The target is the endoribonuclease YbeY from Bacillota, an enzyme involved in ribosomal RNA maturation.

Target sequence: MNILFDNRQNEIEIDENIIELIKKSILEVIKSEKLDENIMVSVSFVDDEEIQELNKNFRGVDSSTDVLSFPIDDEFQIEERILGDVVINTKRVIEQAQEFRHSNEREMSYLTVHSVLHLLGYDHIEEEDRLIMRSKEKIIMDNLKIYR

The binder is a nanobody (VHH), with this starting sequence: EVQLLESGGGEVQPGGSLRLSCAASGFTSNIMFQSWYRQAPGKQREWVSTILTDGSTAYAESVKGRFTISRDNAKNTLYLQMSSLRAEDTAVYYCAAAPGFLLFRLLRGEENFDYWGQGTLVTVKP

Structure prediction before any mutation:
Amino acid sequence: MNILFDNRQNEIEIDENIIELIKKSILEVIKSEKLDENIMVSVSFVDDEEIQELNKNFRGVDSSTDVLSFPIDDEFQIEERILGDVVINTKRVIEQAQEFRHSNEREMSYLTVHSVLHLLGYDHIEEEDRLIMRSKEKIIMDNLKIYR
Amino acid sequence: EVQLLESGGGEVQPGGSLRLSCAASGFTSNIMFQSWYRQAPGKQREWVSTILTDGSTAYAESVKGRFTISRDNAKNTLYLQMSSLRAEDTAVYYCAAAPGFLLFRLLRGEENFDYWGQGTLVTVKP
């Protein structure tokens, strides 16, 4: 498993503990989905302004969000399966962690799990799809032992 | 100002070796991808090799096993070690860098690298 990290913000210190938690979170999604661990994914930490610009430029939505997922079509012939990009808005991590009364680290883990499930093709547009994705999120977070 | 400067091109006999260098300067953010491209006379520019920030590498089938891409992070310099050179390897070789952080651009052919070198000529004698 190969995870590329890019820290583009300074609202949260991204230390080794956070990096390890995100790696475990991604690995747990891959294991839960019974996929080969020979994968590549990028994880970027951005501020509120940068994620709004990304959302506008690549999704046509001029608004901020907590996380963006950019999946990759399988056109390149490399050894690893490239899942795509996870982009985390650290301002929303802080706000949502405070709102739900848990740590920034727990919030990052949840957003990572949510985003990787999107990269794997789960969505929440249809109600039935939404229920499936929520169920998988719950199982994965329980396996990580990350509780309310 | 961001700059990419290639060097190391020249004339070589078939079966010979060359090492190309690309010195990068002026970047203020992480470079997620660095690549070598080449363009033979009268042909379209073609991808040769890519290295990611973690050291992962990928190669075009035509150069696999003969070329090795590498990076010296301390010197911010990209290398292409070419061996077992053939006449069809004759081309101008370009280095390119994408200071963006989004892998999905690679797949969509959005390897519109924001920065390109001016190229270095490699000639493999007949």
């Amino acid at each position: 498993m190969n995870i590329l990290f890019d820290n583009r913000q300074n609202e949260i210190e991204i230390d080794e503990n956070i990096i390890e938690l995100i790696k475990k979170s991604i690995l747990e999604v891959i294991k839960s989905e019974k996929l080969d661990e020979n994968i590549m994914v990028s994880v970027s930490f951005v501020d509120d302004e940068e994620i709004q610009e990304l959302n506008k430029n690549f999704r046509g939505v001029d608004s901020s969000t907590d996380v963006l997922s950019f999946p990759i079509d399988d056109e390149f012939q490399i050894e690893e399966r490239i899942l795509g990009d996870v982009v985390i808005n650290t301002k929303r991590v802080i706000e949502q962690a405070q709102e739900f009364r848990h740590s920034n680290e727990r919030e990052m883990s949840y957003l990572t799990v949510h985003s990787v499930l999107h990269l794997l093709g789960y969505d929440h547009i249809e109600e039935e799809d939404r229920l499936i994705m929520r169920s998988k999120e719950k199982i994965i977070m329980d396996n990580l032992k990350i509780y309310r | 100002e961001v700059q990419l400067l290639e060097s190391g091109g020249g004339e070589v006999q078939p079966g010979g070796s060359l090492r190309l260098s690309c010195a990068a300067s002026g970047f203020t953010s992480n470079i997620m991808f660095q690549s070598w491209y080449r363009q033979a006379p009268g042909k379209q520019r073609e991808w040769v090799s890519t290295i990611l920030t973690d050291g992962s590498t990928a190669y075009a089938e035509s150069v696999k096993g003969r070329f090795t891409i590498s990076r010296d992070n301390a010197k911010n310099t990209l290398y292409l070690q070419m061996s077992s050179l053939r006449a069809e390897d004759t081309a101008v070789y370009y280095c390119a860098a994408a200071p963006g952080f989004l892998l999905f651009r690679l797949l969509r052919g959005e390897e519109n690298f924001d920065y390109w070198g001016q190229g270095t000529l490699v000639t493999v004698k007949p």

Residues are numbered sequentially along each chain, not by an antibody scheme. All structures and binding outcomes here are computed, and none is measured.

The site on YbeY spans strands (including Leu4, Met40, Ser42, Phe70 and Asp85), helical residues Leu54 and Phe58, and loops bearing Arg8, Ile72, Phe76, Ile78 and Ile82. The starting nanobody engages it mainly through CDR3, with further contacts from CDR2.

## Candidate 1: A58L + L107K

Modeling suggests that with A58L + L107K the binder gains affinity over the starting design. In CDR2, Leu58 keeps alanine's contact with target Ile78 while offering more nonpolar surface. In CDR3, Lys107 stays against target Phe76 but trades Ile72 and Asp73 for Glu75, whose backbone it hydrogen-bonds. Binder Lys64 also gains a hydrogen bond to the target's Gln77 backbone, although some packing is lost elsewhere. Either mutation could be responsible, and both are carried forward.

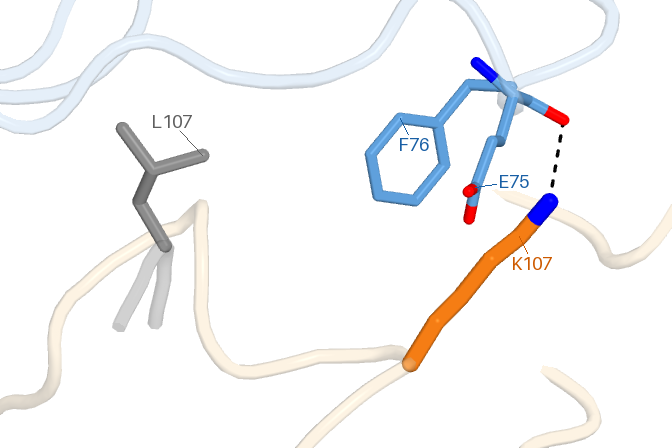
L107K near target Glu75 and Phe76, with the old binder laid onto the new pose (old side chain gray, new one orange, target residues blue). The close-ups each come from a single predicted structure, whose polar contacts are dashed; the text counts only contacts that most of the models share.

## Candidate 2: L103K

As a result of L103K, predicted affinity falls sharply, and the mutation is dropped. In CDR3, Leu103 rests against target Leu4, Met40 and Ser42, and its backbone hydrogen-bonds to Asp85. The lysine variant cannot be placed reliably, plausibly because burying a charge on this largely nonpolar surface is costly.

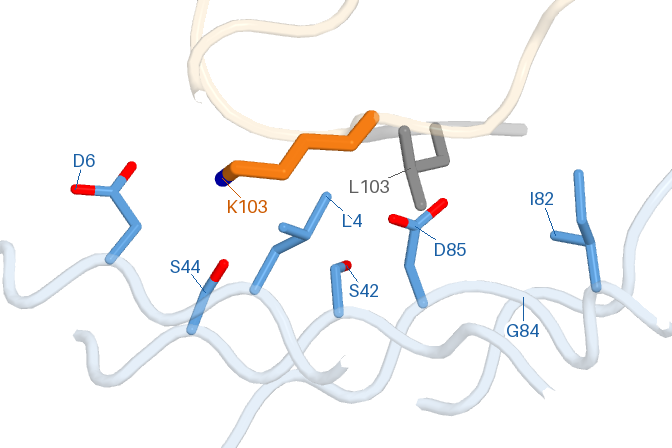
L103K with target Leu4, Ser42, Ile82 and Asp85.

## Candidate 3: L58T

The modeled effect of L58T is a large reduction in target engagement. Binder Leu58 contacts target Ile78, whereas the threonine variant has no dependable binding arrangement. A shorter side chain bearing a hydroxyl probably suits this hydrophobic neighbor poorly. Leucine stays.

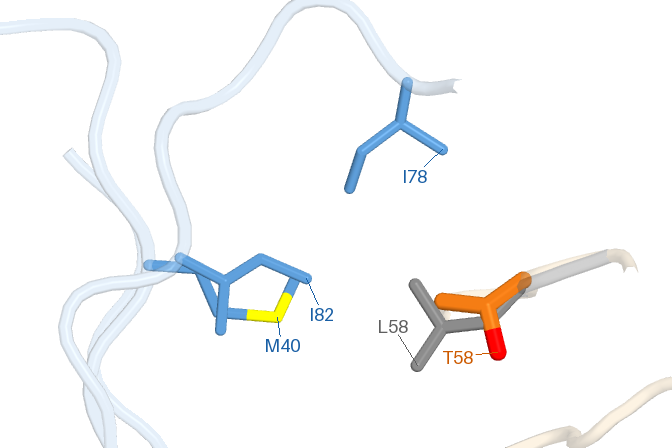
L58T near target Met40, Ile78 and Ile82, with the variant laid onto the earlier design's pose.

## Candidate 4: F101G + K107E

Relative to the best design so far, F101G + K107E is predicted to disfavor complex formation. Beforehand, binder Phe101 only grazes target Asp6, while binder Lys107 engages target Glu75 and Phe76. The variant's placement is uncertain. Glycine may loosen CDR3, and glutamate may be repelled by the acidic target loop, but the effects cannot be separated. Neither mutation is kept.

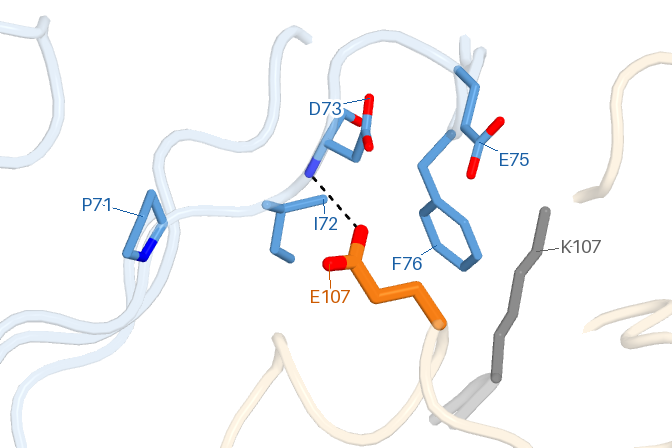
K107E beside target Ile72, Asp73, Glu75 and Phe76.

## Candidate 5: L102R

Modeling suggests that with L102R the binder loses much of its affinity. Leu102 in CDR3 lies against target Phe70 and Asp85. Although arginine could in principle pair with that aspartate, no well-defined complex emerges, suggesting that compact nonpolar packing matters more here. Leucine is retained.

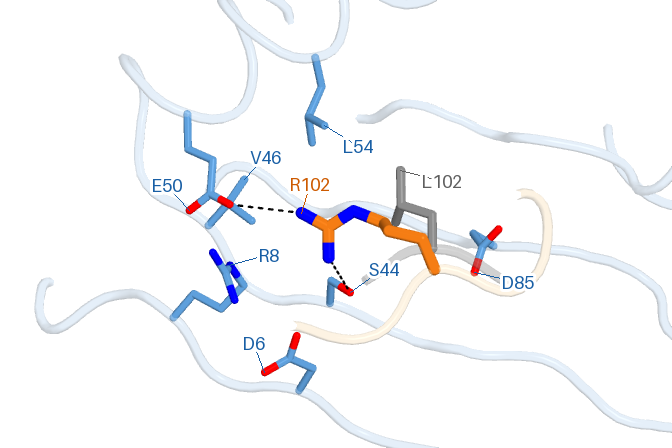
L102R with target Asp6, Arg8, Leu54 and Asp85.

## Candidate 6: M32F + L58K

As a result of M32F + L58K, computed affinity decreases, and both are discarded. Met32 in CDR1 has only marginal contact with target Leu4, Phe5 and Asp6, while binder Leu58 meets target Ile78. The variant gives no trustworthy structure. Lysine may be too polar for position 58, though the rigid ring at position 32 could also contribute.

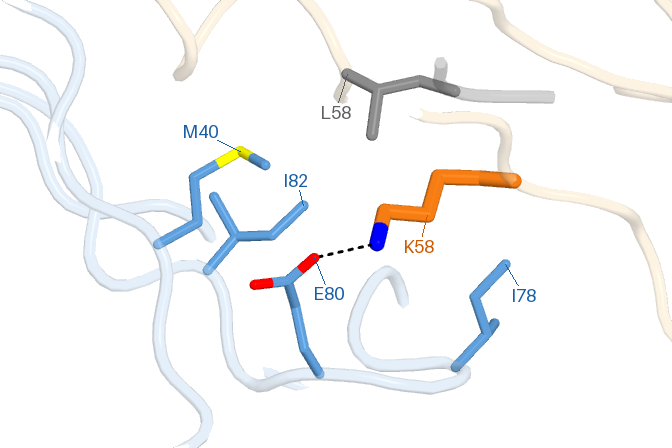
L58K near target Met40, Ile78, Glu80 and Ile82.

## Candidate 7: L103F

L103F improves predicted target engagement over the best design so far. Binder Phe103 preserves leucine's contacts with target Leu4, Met40 and Ser42 and the backbone hydrogen bond to Asp85, and it also reaches Val41, Ile72 and Ile82. The larger ring appears to fill the hydrophobic space between strands and loop more completely. Framework Trp47 gains contact with target Ile78, while binder Lys64 loses its bond to target Gln77. L103F is carried forward.

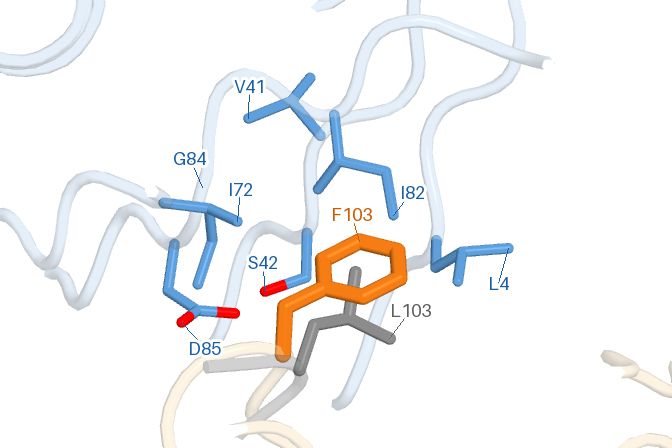
L103F among target Leu4, Val41, Ser42, Ile72 and Ile82.

## Candidate 8: L52Y

Relative to the best design so far, L52Y is predicted to strongly disfavor complex formation. Both side chains at this CDR2 position contact target Leu4, although binder Arg105 loses contact with target Phe58 in the variant. These contacts do little to explain so large a loss, but a rigid, bulky ring may be hard to accommodate. Leucine stays.

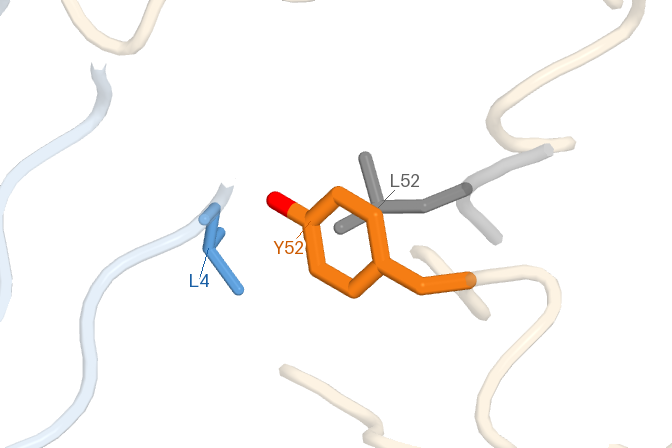
L52Y beside target Leu4.

## Candidate 9: G100K

Modeling suggests that G100K costs the binder a great deal of affinity. Gly100 in CDR3 skims target Asp6 and Arg8. Lysine only brushes Arg8, and binder Phe103 loses contact with target Ile72. The loop may need glycine's small size or backbone freedom to seat its neighbors, and glycine is retained.

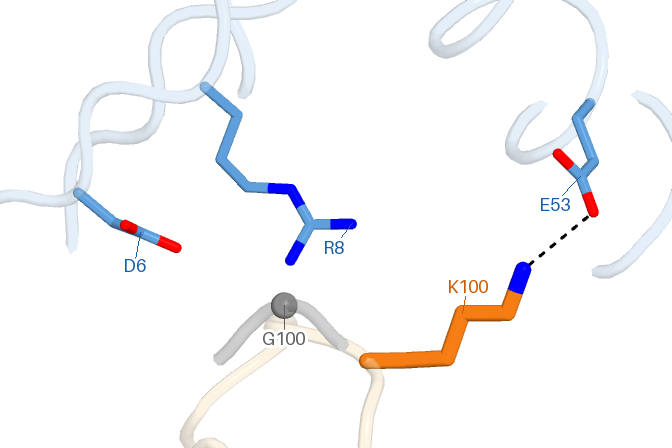
G100K with target Asp6, Arg8 and Glu53.

## Candidate 10: I31S

As a result of I31S, predicted affinity increases. Ile31 in CDR1 lies at the edge of target Arg8, whereas serine makes no persistent target contact. Elsewhere, binder Leu58 gains contact with target Leu4. A small polar residue may suit this peripheral position, but the benefit appears indirect. I31S is carried forward.

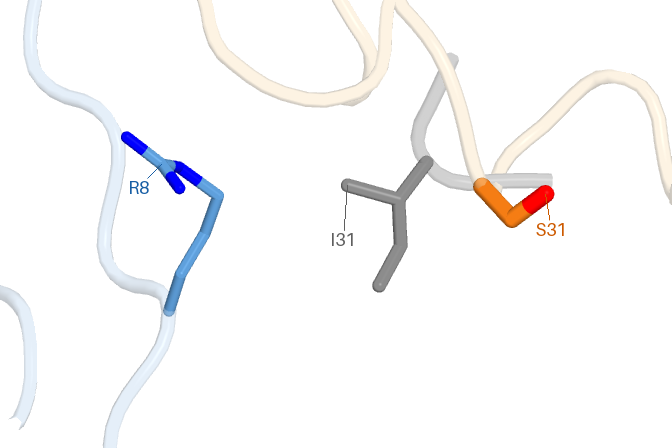
I31S near target Arg8.

## Candidate 11: F101Y + F104H

With F101Y + F104H, modeled target engagement is greatly reduced. Binder Phe101 contacts target Leu4 and Ser42 and makes a backbone hydrogen bond to Asp6, but tyrosine keeps only glancing contact with Asp6 and Ser42. Binder His104 retains phenylalanine's contacts with target Phe58, Phe70 and Asp85, while framework Glu61 loses its backbone bond to target Gln77. Both mutations add polarity beside nonpolar residues, so either may be at fault. Neither is kept.

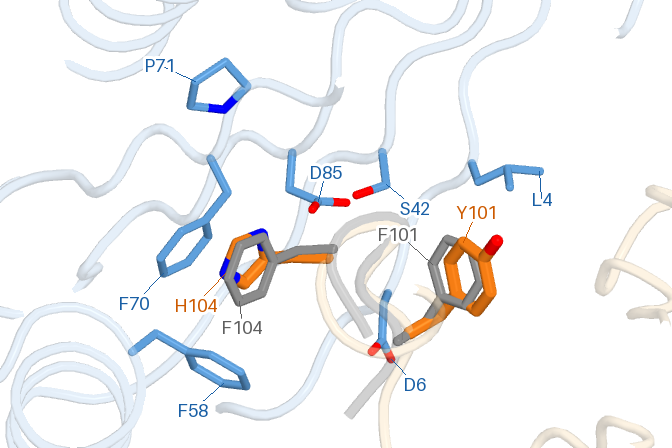
F101Y + F104H with target Leu4, Asp6, Ser42, Phe58 and Phe70.

## Candidate 12: L58W + F103L

Against the best design so far, L58W + F103L is expected to disfavor complex formation. Binder Trp58 keeps target Met40 and exchanges Leu4 for Ile78 and Ile82. Returning binder position 103 to leucine gives up target Ile72. That fits the earlier advantage of phenylalanine, but leaves tryptophan's own effect unknown. Both mutations are dropped.

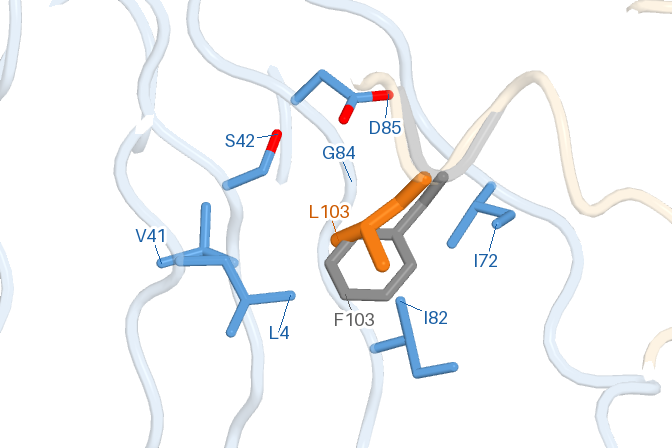
F103L among target Leu4, Val41, Ser42, Ile72 and Ile82.

## Candidate 13: T57I + F104L

Modeling suggests that the binder gains affinity with T57I + F104L. Position 57 in CDR2 has no stable target contact before or after. Binder Leu104 keeps target Phe58 and Phe70 and the backbone hydrogen bond to Asp85, and adds Ile72. An aromatic ring thus seems unnecessary here, although an indirect benefit from binder Ile57 cannot be excluded. Both mutations are carried forward.

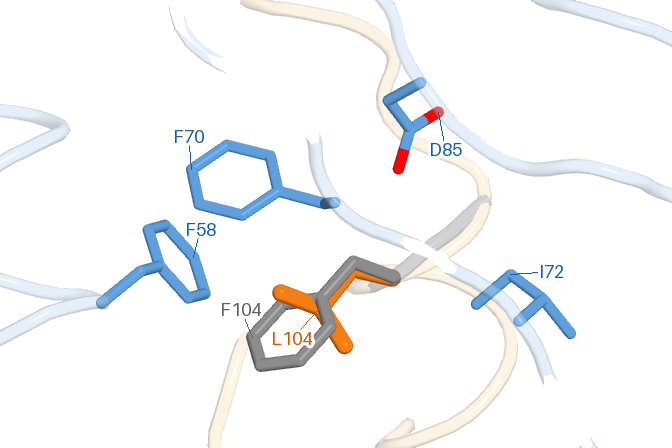
F104L with target Phe58, Phe70, Ile72 and Asp85.

## Candidate 14: D54N + L58I

As a result of D54N + L58I, computed affinity rises. In CDR2, Asp54 scarcely reaches target Phe5, whereas asparagine hydrogen-bonds to its backbone, perhaps because an amide can donate a hydrogen bond and a carboxylate cannot. Binder Ile58 preserves leucine's hydrophobic contacts with target Leu4 and Met40. The new bond is a plausible contributor, but neither mutation is tested alone. Both are carried forward.

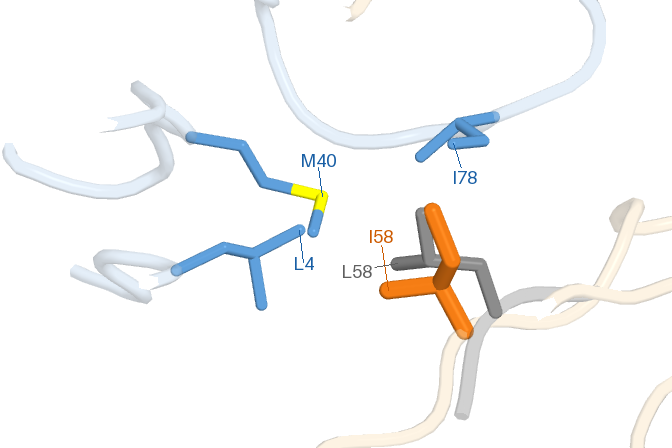
L58I beside target Leu4, Met40 and Ile78.

## Candidate 15: F103E + L106A

The predicted effect of F103E + L106A is much weaker target engagement. Binder Glu103 replaces the ring's broad packing with faint contacts to target Leu4 and Asp85, and binder Ala106 loses leucine's contact with target Phe76. The nanobody shifts, losing its hydrogen bonds to target Gln77 and Phe5. Removing hydrophobic anchors while adding a charge probably unseats CDR3. Neither mutation is kept.

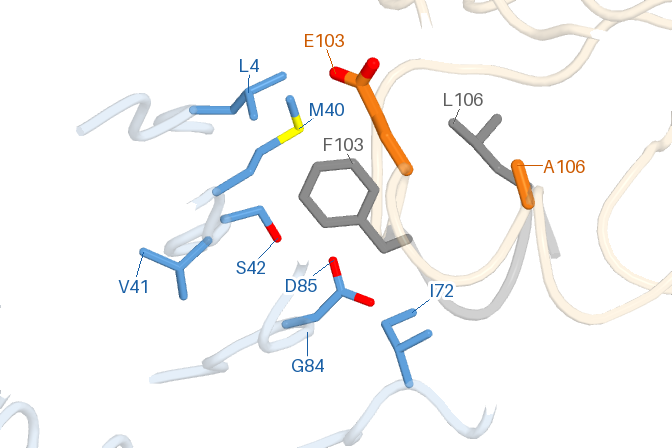
F103E + L106A with target Leu4, Met40, Ser42, Ile72 and Asp85.

## Candidate 16: L52M

Relative to the best design so far, L52M is predicted to leave complex formation about the same. Binder Leu52 lightly touches target Leu4 and Phe5, whereas methionine settles against Leu4 and Asp6. Binder Pro99 also gains a backbone hydrogen bond to target Arg8. A flexible nonpolar chain seems to be tolerated, but the added contacts bring no clear benefit, so leucine stays.

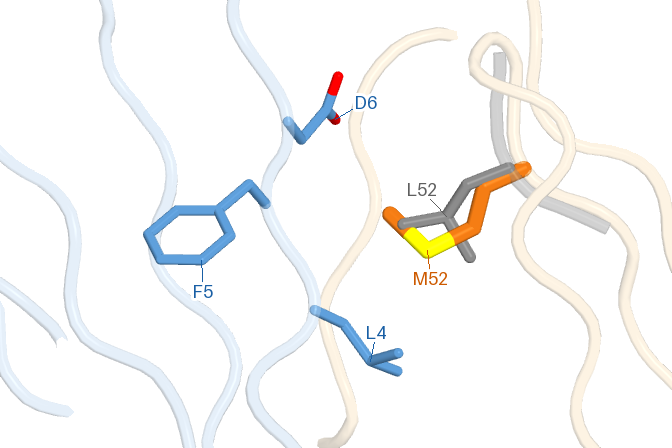
L52M near target Leu4, Phe5 and Asp6.

## Candidate 17: G100E + F101Y

Modeling suggests a large loss of affinity with G100E + F101Y. Binder Glu100 contacts target Arg8 and Leu54 but approaches the similarly charged Glu50. Binder Tyr101 keeps the backbone bond to target Asp6 while losing Leu4 and Ser42. Hydrogen bonds to target Gln77 and Phe5 also disappear. Loss of glycine, charge repulsion and the added hydroxyl could each contribute. Both mutations are discarded.

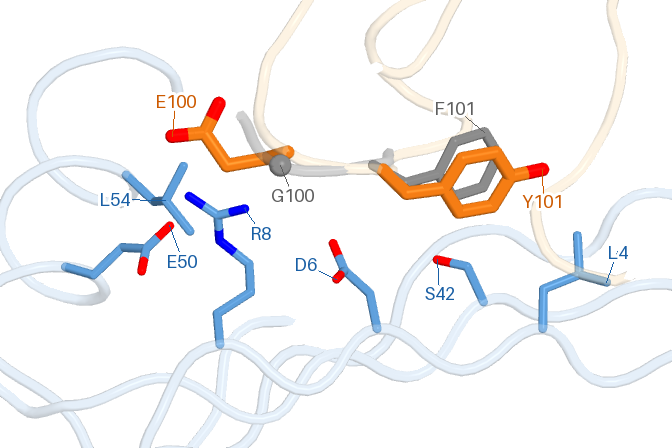
G100E + F101Y with target Leu4, Asp6, Arg8, Glu50 and Leu54.

## Candidate 18: P99Q + G100N

As a result of P99Q + G100N, predicted affinity drops steeply. The original CDR3 residues only skirt target Asp6 and Arg8. Binder Gln99 hydrogen-bonds to the target's Phe5 backbone and binder Asn100 to target Asp6, but the nanobody now sits differently. Proline and glycine may shape the loop in a way that new hydrogen bonds cannot replace, and both are retained.

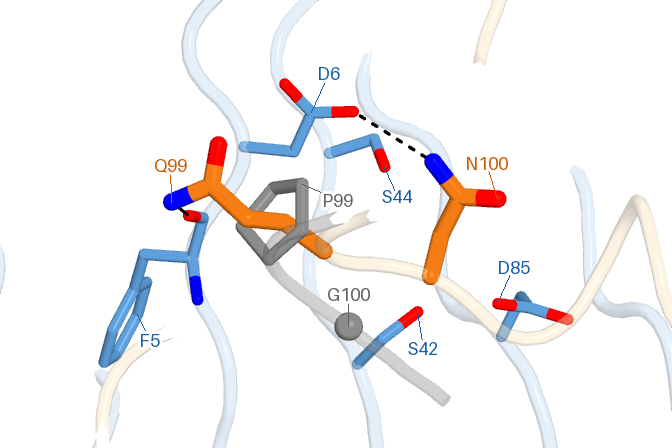
P99Q + G100N near target Phe5, Asp6 and Ser42, with the old binder laid onto the new pose.

## The resulting design

The best design overall is candidate 14, which is predicted to bind far better than the starting nanobody and has a confidently modeled interface. It differs from the start by I31S + D54N + T57I + A58I + L103F + F104L + L107K.

Final sequence: EVQLLESGGGEVQPGGSLRLSCAASGFTSNSMFQSWYRQAPGKQREWVSTILTNGSIIYAESVKGRFTISRDNAKNTLYLQMSSLRAEDTAVYYCAAAPGFLFLRLKRGEENFDYWGQGTLVTVKP

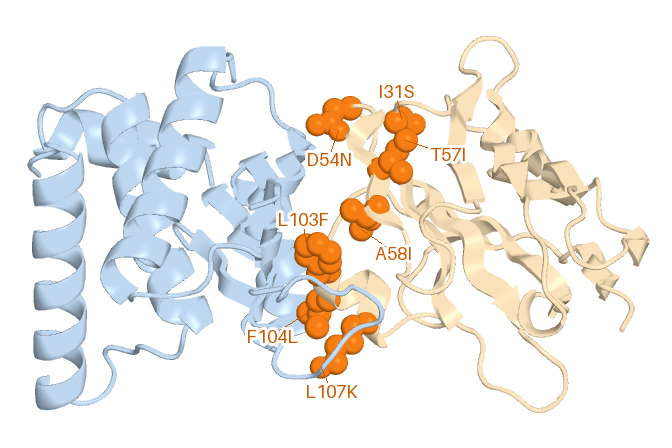
The final complex, with the target pale blue, the binder pale orange and side chains that differ from the start as orange spheres.

## What YbeY wants from a binder

The predictions favor a hydrophobic CDR3 core secured by backbone hydrogen bonds to target Asp6 and Asp85. The clearest preference is for phenylalanine at binder position 103, spanning the target strands and loop residues Ile72 and Ile82. Around it, binder Phe101 covers target Leu4 and Ser42, binder Leu102 and Leu104 meet target Phe58 and Phe70, and binder Leu106 rests on target Phe76.

Beyond this core, the favored designs place leucine or isoleucine at binder position 58, against target Leu4 and Met40, while framework Trp47 and Glu61 hold the target loop at Gln77. Polar side chains fit at the rim: binder Asn54 bonds to the target's Phe5 backbone, and binder Lys107 forms a salt bridge with target Asp74, though each was introduced with another mutation. Serine is favored over isoleucine at peripheral binder position 31.

On the binder, the predictions argue against charge at positions 102 and 103, polar residues at 58, tyrosine at 52 and replacement of Gly100. Replacing Phe101 also looks unfavorable, on evidence from paired mutations only. Extra polar contacts seem to offer little if they disturb the seating of the hydrophobic loop.